The target is a polymerase nucleotidyl transferase domain-containing protein from Campylobacterota.

Target sequence: MKDLFLLNTLKTLKPLLQKDGFIIDGVFGSYARDENTLQSDVDILYHLDDIFYSKYVGFTGFKKLDEIKKTISDSLGKKIDLAPKNNLSKTAQKYILSEVVYV

Starting nanobody, numbered sequentially along its chain: EVQLQESGGGLVQAGGSLRLSCAASGSTSSIYLWGWYRQAPGKQREVVAVILDDGNTAYVDSVKGRFTISRDNAKNTVYLQMNSLKPEDTAVYYCNVALRGKSGNHEWGKGTLVTVSS

This is the structural model for those sequences.
């Protein structure tokens, strides 16, 4: 992956979001493969820890994920897609985990 | 619409300090994220520090313990206190903001140049 602004921004945000139990794992998709264009969305792999589940119950959890998505997108100046590591289909797991660039 | 003005850059010897300021004017009540960014010659722009409206902060590893981001809400101003400066900190420094209810970041300004000499 050649986009160092993307990488460094995610590395900087990682401890901030970890306080809420949102763990950035890495980047996959066109940015990880160096096939991205100016119109490409950034595909971000994440998982949630016990802190998140204890803080954000039910509907509150969906609202918090939307807020986190906006924070990451605004910090990057790019559209992003979040993929939860633990709920991937078998097909998605194979493709994503084979190419992910961990942060 | 928000207008941003960076200031406080200059020439300083290694080990020295500078304080950057970013004054915001216009529709500032919807700002929820302030950030400092930098771009050195021949390098990509990188995030330096961010501060959220809840007071939480984060820093790039290379500046942790040396740089501090802070806000003065009465002045609509964010600061970057830069201590123990190194030649590697030489860059044009930019501020930017994110607004509630809008997508994307505000347009980049001209920035303020920081030059750290050995």
């Amino acid at each position: 992956m050649k986009d160092l602004f993307l990488l460094n921004t995610l590395k900087t945000l990682k401890p901030l979001l970890q306080k809420d139990g949102f763990i950035i794992d890495g980047v996959f998709g066109s940015y990880a493969r160096d096939e991205n264009t100016l119109q490409s969305d950034v595909d971000i792999l994440y998982h949630l820890d016990d802190i998140f589940y204890s803080k954000y119950v039910g509907f509150t959890g969906f609202k918090k994920l939307d807020e986190i998505k906006k924070t990451i997108s605004d910090s990057l100046g790019k559209k992003i897609d979040l993929a939860p590591k633990n709920n991937l289909s078998k097909t998605a797991q194979k493709y994503i985990l084979s190419e992910v660039v961990y942060v | 619409e928000v207008q941003l003005q960076e200031s406080g850059g200059g020439l300083v010897q290694a080990g020295g300090s500078l304080r950057l300021s970013c004054a915001a004017s216009g529709s500032t009540s919807s700002i929820y994220l302030w950030g400092w960014y930098r771009q050195a010659p021949g390098k990509q722009r990188e995030v330096v520090a961010v501060i959220l409206d809840d007071g939480n902060t984060a820093y790039v590893d290379s500046v942790k313990g040396r740089f501090t981001i802070s806000r003065d809400n009465a002045k609509n101003t964010v600061y970057l206190q830069m201590n123990s400066l190194k030649p590697e900190d030489t860059a044009v420094y930019y501020c930017n903001v994110a607004l509630r209810g809008k997508s994307g970041n505000h347009e980049w300004g001209k920035g303020t140049l920081v030059t750290v000499s050995s």

All structures and binding outcomes here are computed predictions, not laboratory measurements.

## Candidate 1

What happens if the binder changes alanine 58 to arginine and asparagine 105 to aspartate? The pair is predicted to impair binding severely. Ala58 in CDR2 rests against target Thr12, and Asn105 in CDR3 hydrogen-bonds to the backbone of target Asp74. The candidate has no reliable pose, perhaps because arginine is too bulky or the two aspartates repel.

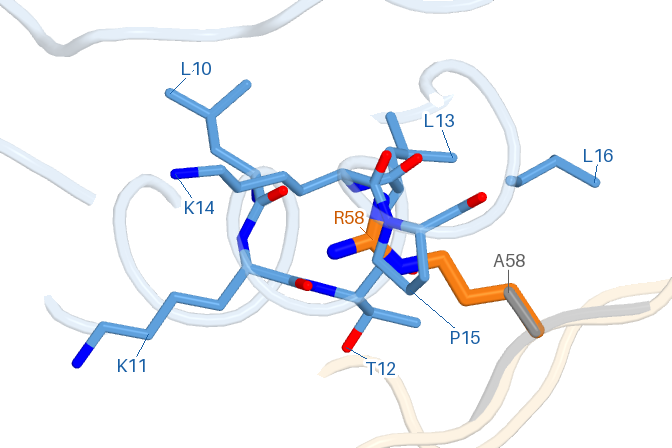
Alanine 58 to arginine, overlaid on the earlier pose near target Thr12 and Leu16, with the old side chain gray, the new orange and the target blue. The close-ups each come from a single predicted structure, whose polar contacts are dashed; the text follows the consensus of the predictions, so the two can differ.

## Candidate 2

How about leucine 52 to tyrosine and tyrosine 59 to phenylalanine, both in CDR2? The modelled interface deteriorates sharply. In the starting design, binder Leu52 makes a hydrophobic contact with target Leu16, while Tyr59 grazes target Thr12. A larger, more polar ring may fit poorly at 52, but the new contacts are uncertain.

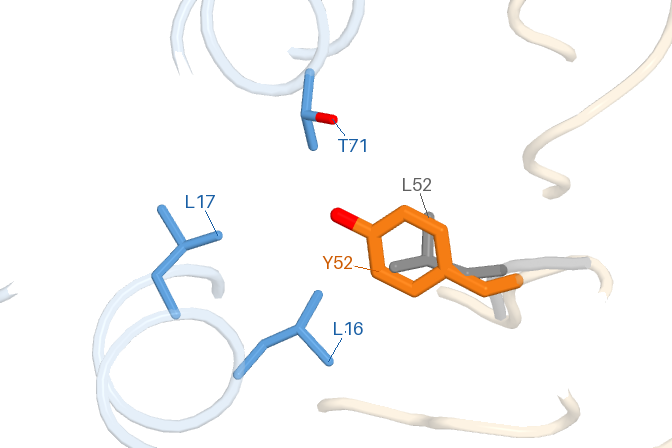
Leucine 52 to tyrosine, overlaid on the earlier pose near target Leu16 and Thr71.

## Candidate 3

What follows from tyrosine 32 to arginine and asparagine 105 to histidine? Together they are predicted to be harmful. Tyr32 in CDR1 lies against target Lys70 and hydrogen-bonds to target Asp74, whose backbone also engages binder Asn105. Arginine could in principle pair with that aspartate, yet no dependable pose emerges.

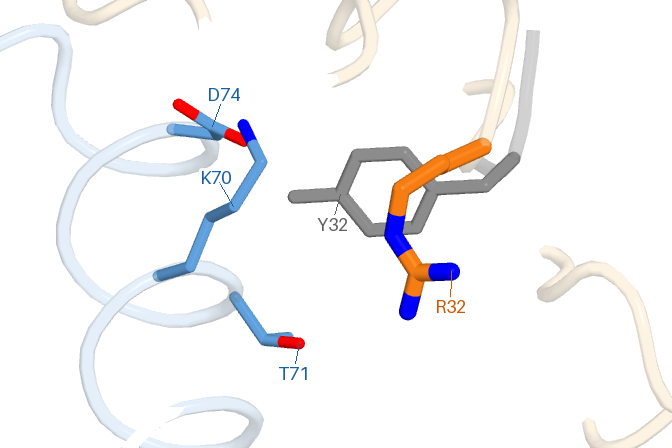
Tyrosine 32 to arginine, overlaid on the earlier pose near target Lys70 and Asp74.

## Candidate 4

And alanine 58 to asparagine with glycine 104 to leucine? Predicted binding suffers greatly. Both edits enlarge small residues: Ala58 beside target Thr12, and Gly104, whose backbone hydrogen-bonds to target Asp74. Crowding might explain why the binder can no longer be placed with confidence.

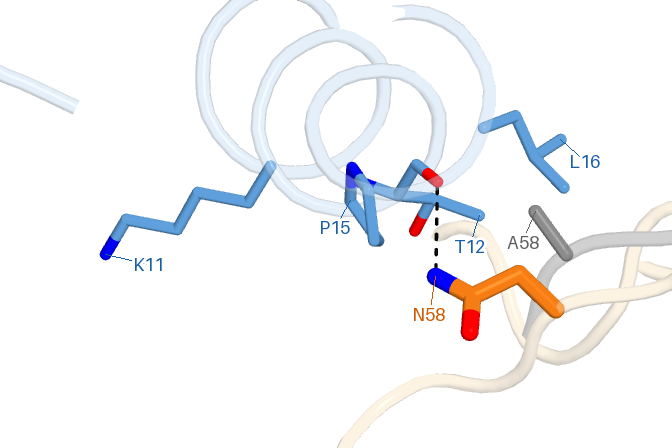
Alanine 58 to asparagine near target Thr12 and Leu16.

## Candidate 5

What do leucine 99 to arginine and serine 103 to aspartate do in CDR3? They are predicted to improve binding, and this candidate replaces the start as the running best. Arg99 keeps the backbone hydrogen bond to target Lys70, while Asp103 loses serine's faint contact with target Asp74. The gains lie elsewhere: binder Leu33 settles against target Asp74, and binder Tyr37 hydrogen-bonds to the backbone of target Ser75. The pair may subtly reseat the binder.

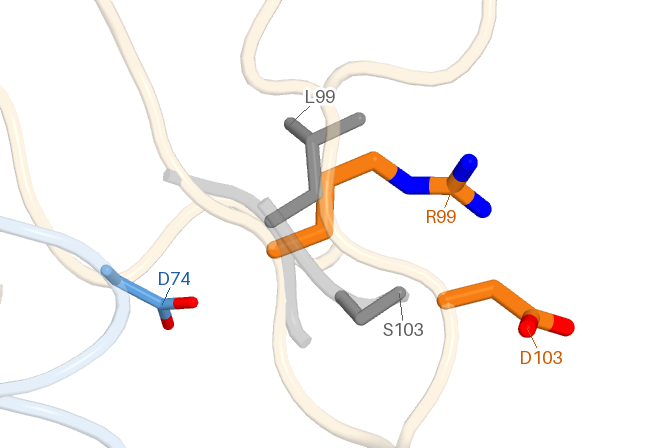
Leucine 99 to arginine and serine 103 to aspartate, with target Asp74.

## Candidate 6

Where do leucine 33 to methionine and tyrosine 59 to tryptophan lead? The modelled interface deteriorates badly. Leu33 in CDR1 has just gained its contact with target Asp74, and Tyr59 only brushes target Thr12. The longer replacements may not fit, though there is no trustworthy pose to show it.

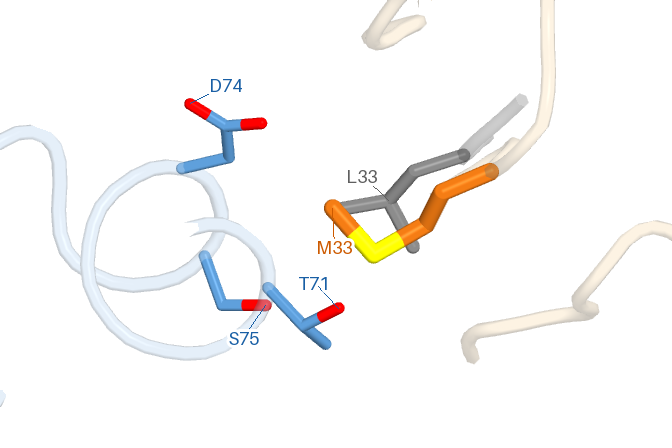
Leucine 33 to methionine near target Thr71, Asp74 and Ser75.

## Candidate 7

What if we change leucine 52 to aspartate and arginine 100 to glycine? This is predicted to be very harmful. In the running best, Leu52 only skims target Leu16 and Thr71, and Arg100 skims target Lys70. Such light contacts hardly explain why the pose becomes uncertain, although a charge beside a leucine or a looser CDR3 could contribute.

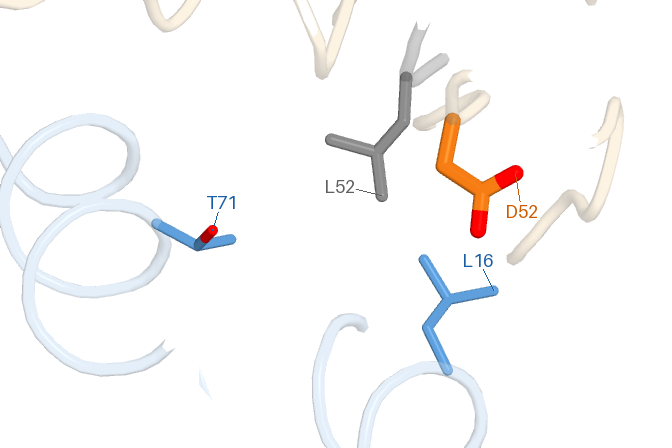
Leucine 52 to aspartate near target Leu16 and Thr71.

## Candidate 8

How does leucine 33 to asparagine fare alongside tyrosine 59 to leucine? The combination is predicted to impair binding heavily. A polar amide replaces the hydrocarbon against target Asp74, and the ring near target Thr12 is gone. Lost packing is a plausible cause, but the new arrangement is unresolved.

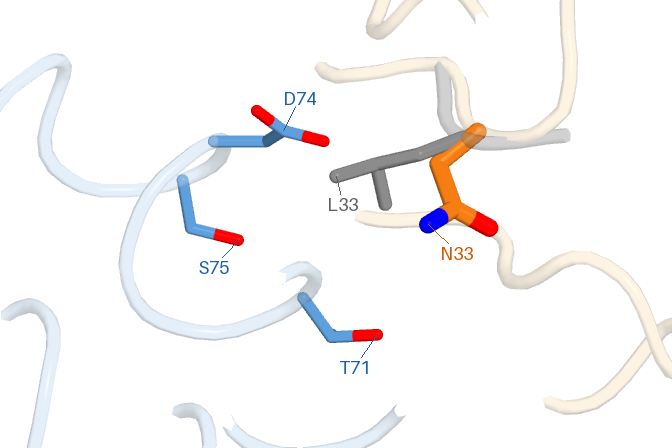
Leucine 33 to asparagine, overlaid on the earlier pose near target Asp74 and Ser75.

## Candidate 9

What about leucine 33 to tyrosine and arginine 99 to leucine? The modelled interface is far poorer, with no convincing pose. Both leucine and arginine at 99 have supported the backbone bond to target Lys70, so suspicion falls more on the bulky Tyr33 beside target Asp74. Undoing Arg99 may also cost something.

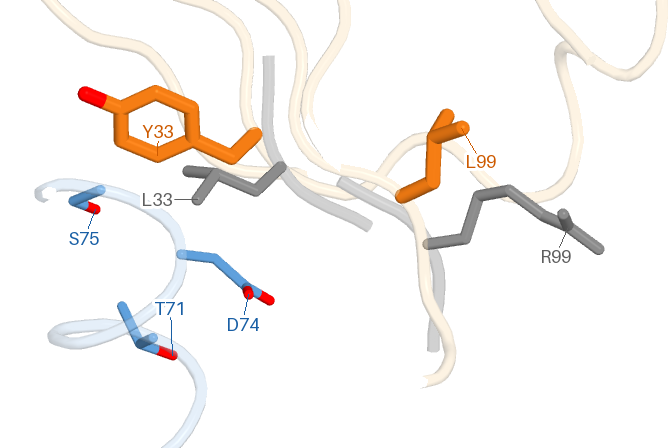
Leucine 33 to tyrosine and arginine 99 to leucine, with target Thr71, Asp74 and Ser75.

## Candidate 10

What comes of glycine 101 to threonine and glycine 104 to proline? The modelled interface improves greatly, and both edits join the running best. Thr101 retains glycine's backbone hydrogen bond to target Lys70. Pro104 lightly touches target Asp74, whereas Gly104 by this stage has no steady partner. With contacts so similar, the benefit may come from stiffening CDR3 in a suitable shape.

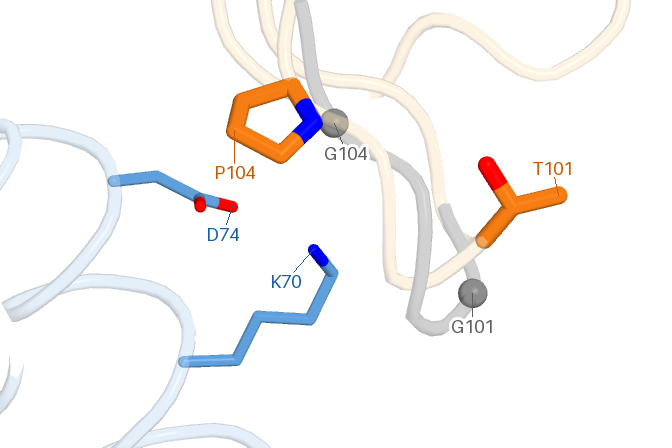
Glycine 101 to threonine and glycine 104 to proline, with target Lys70 and Asp74.

## Candidate 11

How does the binder take asparagine 56 to isoleucine and alanine 98 to valine? The edits are predicted to be highly harmful. Asn56 already sits against target Leu16, and Ala98 against target Asp74. Both replacements branch close to the backbone and may crowd those contacts, though the candidate's placement is too doubtful to tell.

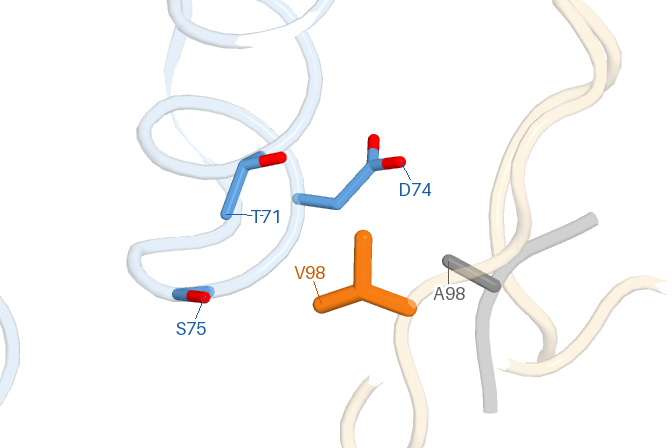
Alanine 98 to valine near target Thr71, Asp74 and Ser75.

## Candidate 12

What would you expect from leucine 52 to methionine and threonine 57 to isoleucine? Predicted binding falls steeply. Binder Leu52 presses on target Leu16, which binder Thr57 just reaches. Both replacements are hydrophobic, yet no firm pose results, suggesting that shape matters here too.

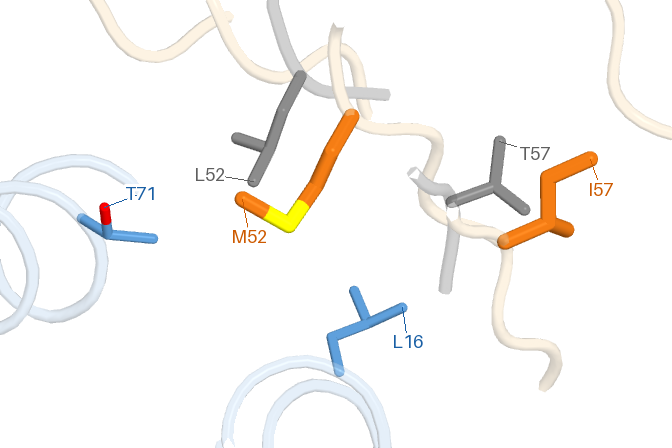
Leucine 52 to methionine and threonine 57 to isoleucine, with target Leu16 and Thr71.

## Candidate 13

And tyrosine 32 to phenylalanine with tyrosine 59 to lysine? The modelled interface deteriorates drastically. Binder Tyr32 lies against target Lys70 and Asp74, hydrogen-bonding to the former's backbone and to the latter. Phenylalanine lacks the hydroxyl for such bonds, which could explain the unsettled pose, but so could the new charge near target Thr12.

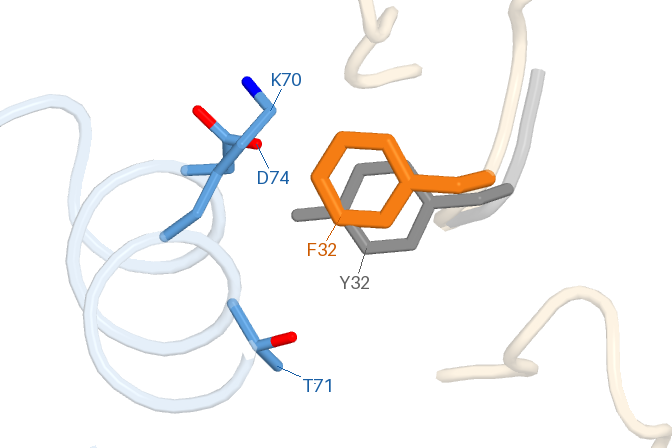
Tyrosine 32 to phenylalanine, overlaid on the earlier pose near target Lys70 and Asp74.

## Candidate 14

What is the effect of tyrosine 59 to threonine and alanine 98 to glycine? They are predicted to be helpful, and both enter the running best. Thr59 grazes target Thr12 as tyrosine does, while Gly98 touches target Asp74 less than alanine. Meanwhile, binder Tyr32 gains packing against target Thr71 and a hydrogen bond to its backbone, and binder Gln44 gains packing against target Leu4. Removing bulk may let the binder settle closer.

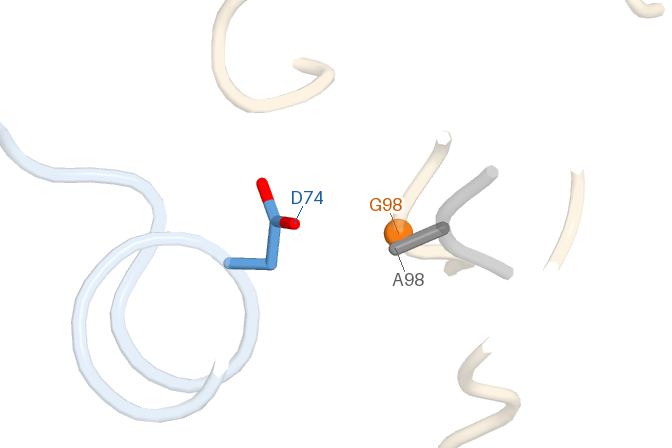
Alanine 98 to glycine beside target Asp74.

## Candidate 15

What happens with threonine 57 to serine and threonine 59 to tyrosine? The pair is predicted to be harmless but no real help, so the running best stays. Before and after, binder position 57 brushes target Leu16 and position 59 brushes target Thr12. Tyrosine's uneventful return hints that Gly98 matters more in the previous gain, though the serine prevents a clean comparison.

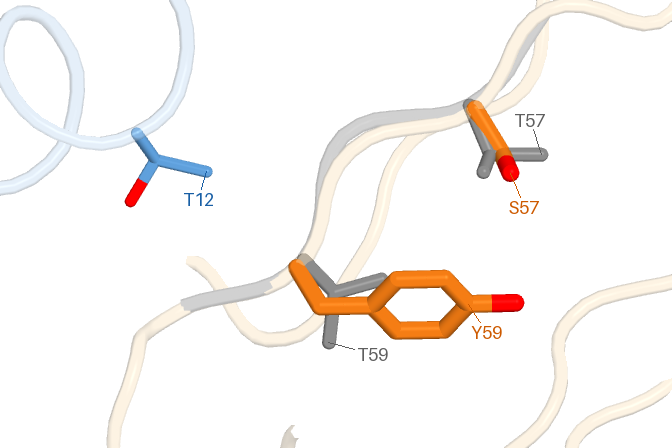
Threonine 57 to serine and threonine 59 to tyrosine, with target Thr12.

## Candidate 16

How do alanine 58 to lysine and histidine 106 to aspartate fare? They are predicted to impair binding severely. Binder Ala58 nestles against target Thr12 and Leu16, while His106 scarcely reaches target Gly77. No reliable pose remains, plausibly because a long, charged lysine cannot occupy alanine's niche.

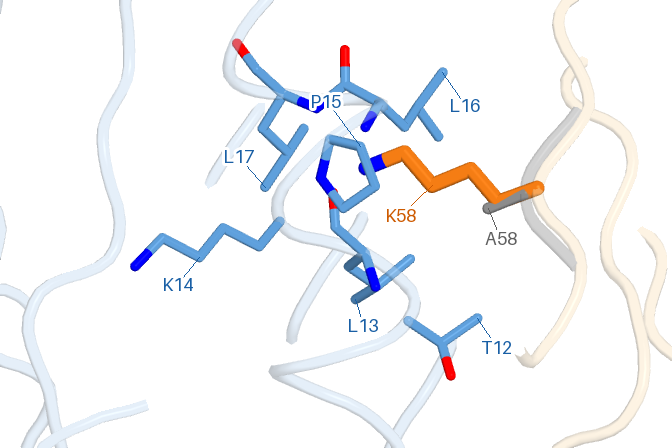
Alanine 58 to lysine, overlaid on the earlier pose near target Thr12 and Leu16.

## What this target wants

The overall best is candidate 14, carrying Thr59, Gly98, Arg99, Thr101, Asp103 and Pro104. Its interface is confidently modelled, and its predicted binding is far better than the start's.

Final sequence: EVQLQESGGGLVQAGGSLRLSCAASGSTSSIYLWGWYRQAPGKQREVVAVILDDGNTATVDSVKGRFTISRDNAKNTVYLQMNSLKPEDTAVYYCNVGRRTKDPNHEWGKGTLVTVSS

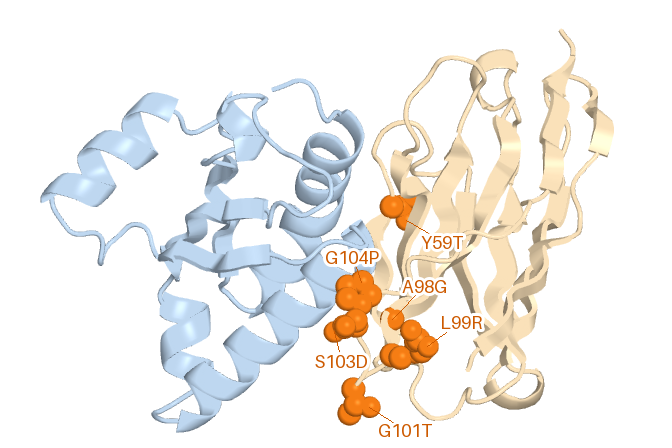
The final complex, with the target pale blue, the binder pale orange and side chains that differ from the start as orange spheres.

The predictions favor a binder that holds the target helix from Lys70 to Ser75. Binder Tyr32 supplies a ring and a hydrogen-bonding hydroxyl, and Leu33 a medium-sized aliphatic side chain. CDR3 bonds to target Lys70 through the backbones of Arg99 and Lys102, while Pro104 now rests on target Ser73 and Gly77. A tiny residue at 98 and less flexible ones at 101 and 104 appear to suit this loop.

The framework contributes too: binder Tyr37 and Arg45 lie against target Phe5, polar Gln44 bonds to the target backbone at Lys2 and Leu4, and hydrophobic Val47 meets target Thr9 and Thr12. Near target Leu16, the predictions favor keeping binder Leu52, Asn56 and the small Ala58.

They disfavor candidates that enlarge binder position 58 or 98, or replace Tyr32, Leu33, Leu52 or Asn105. Because every candidate carries two edits, each of these single-position preferences remains an inference.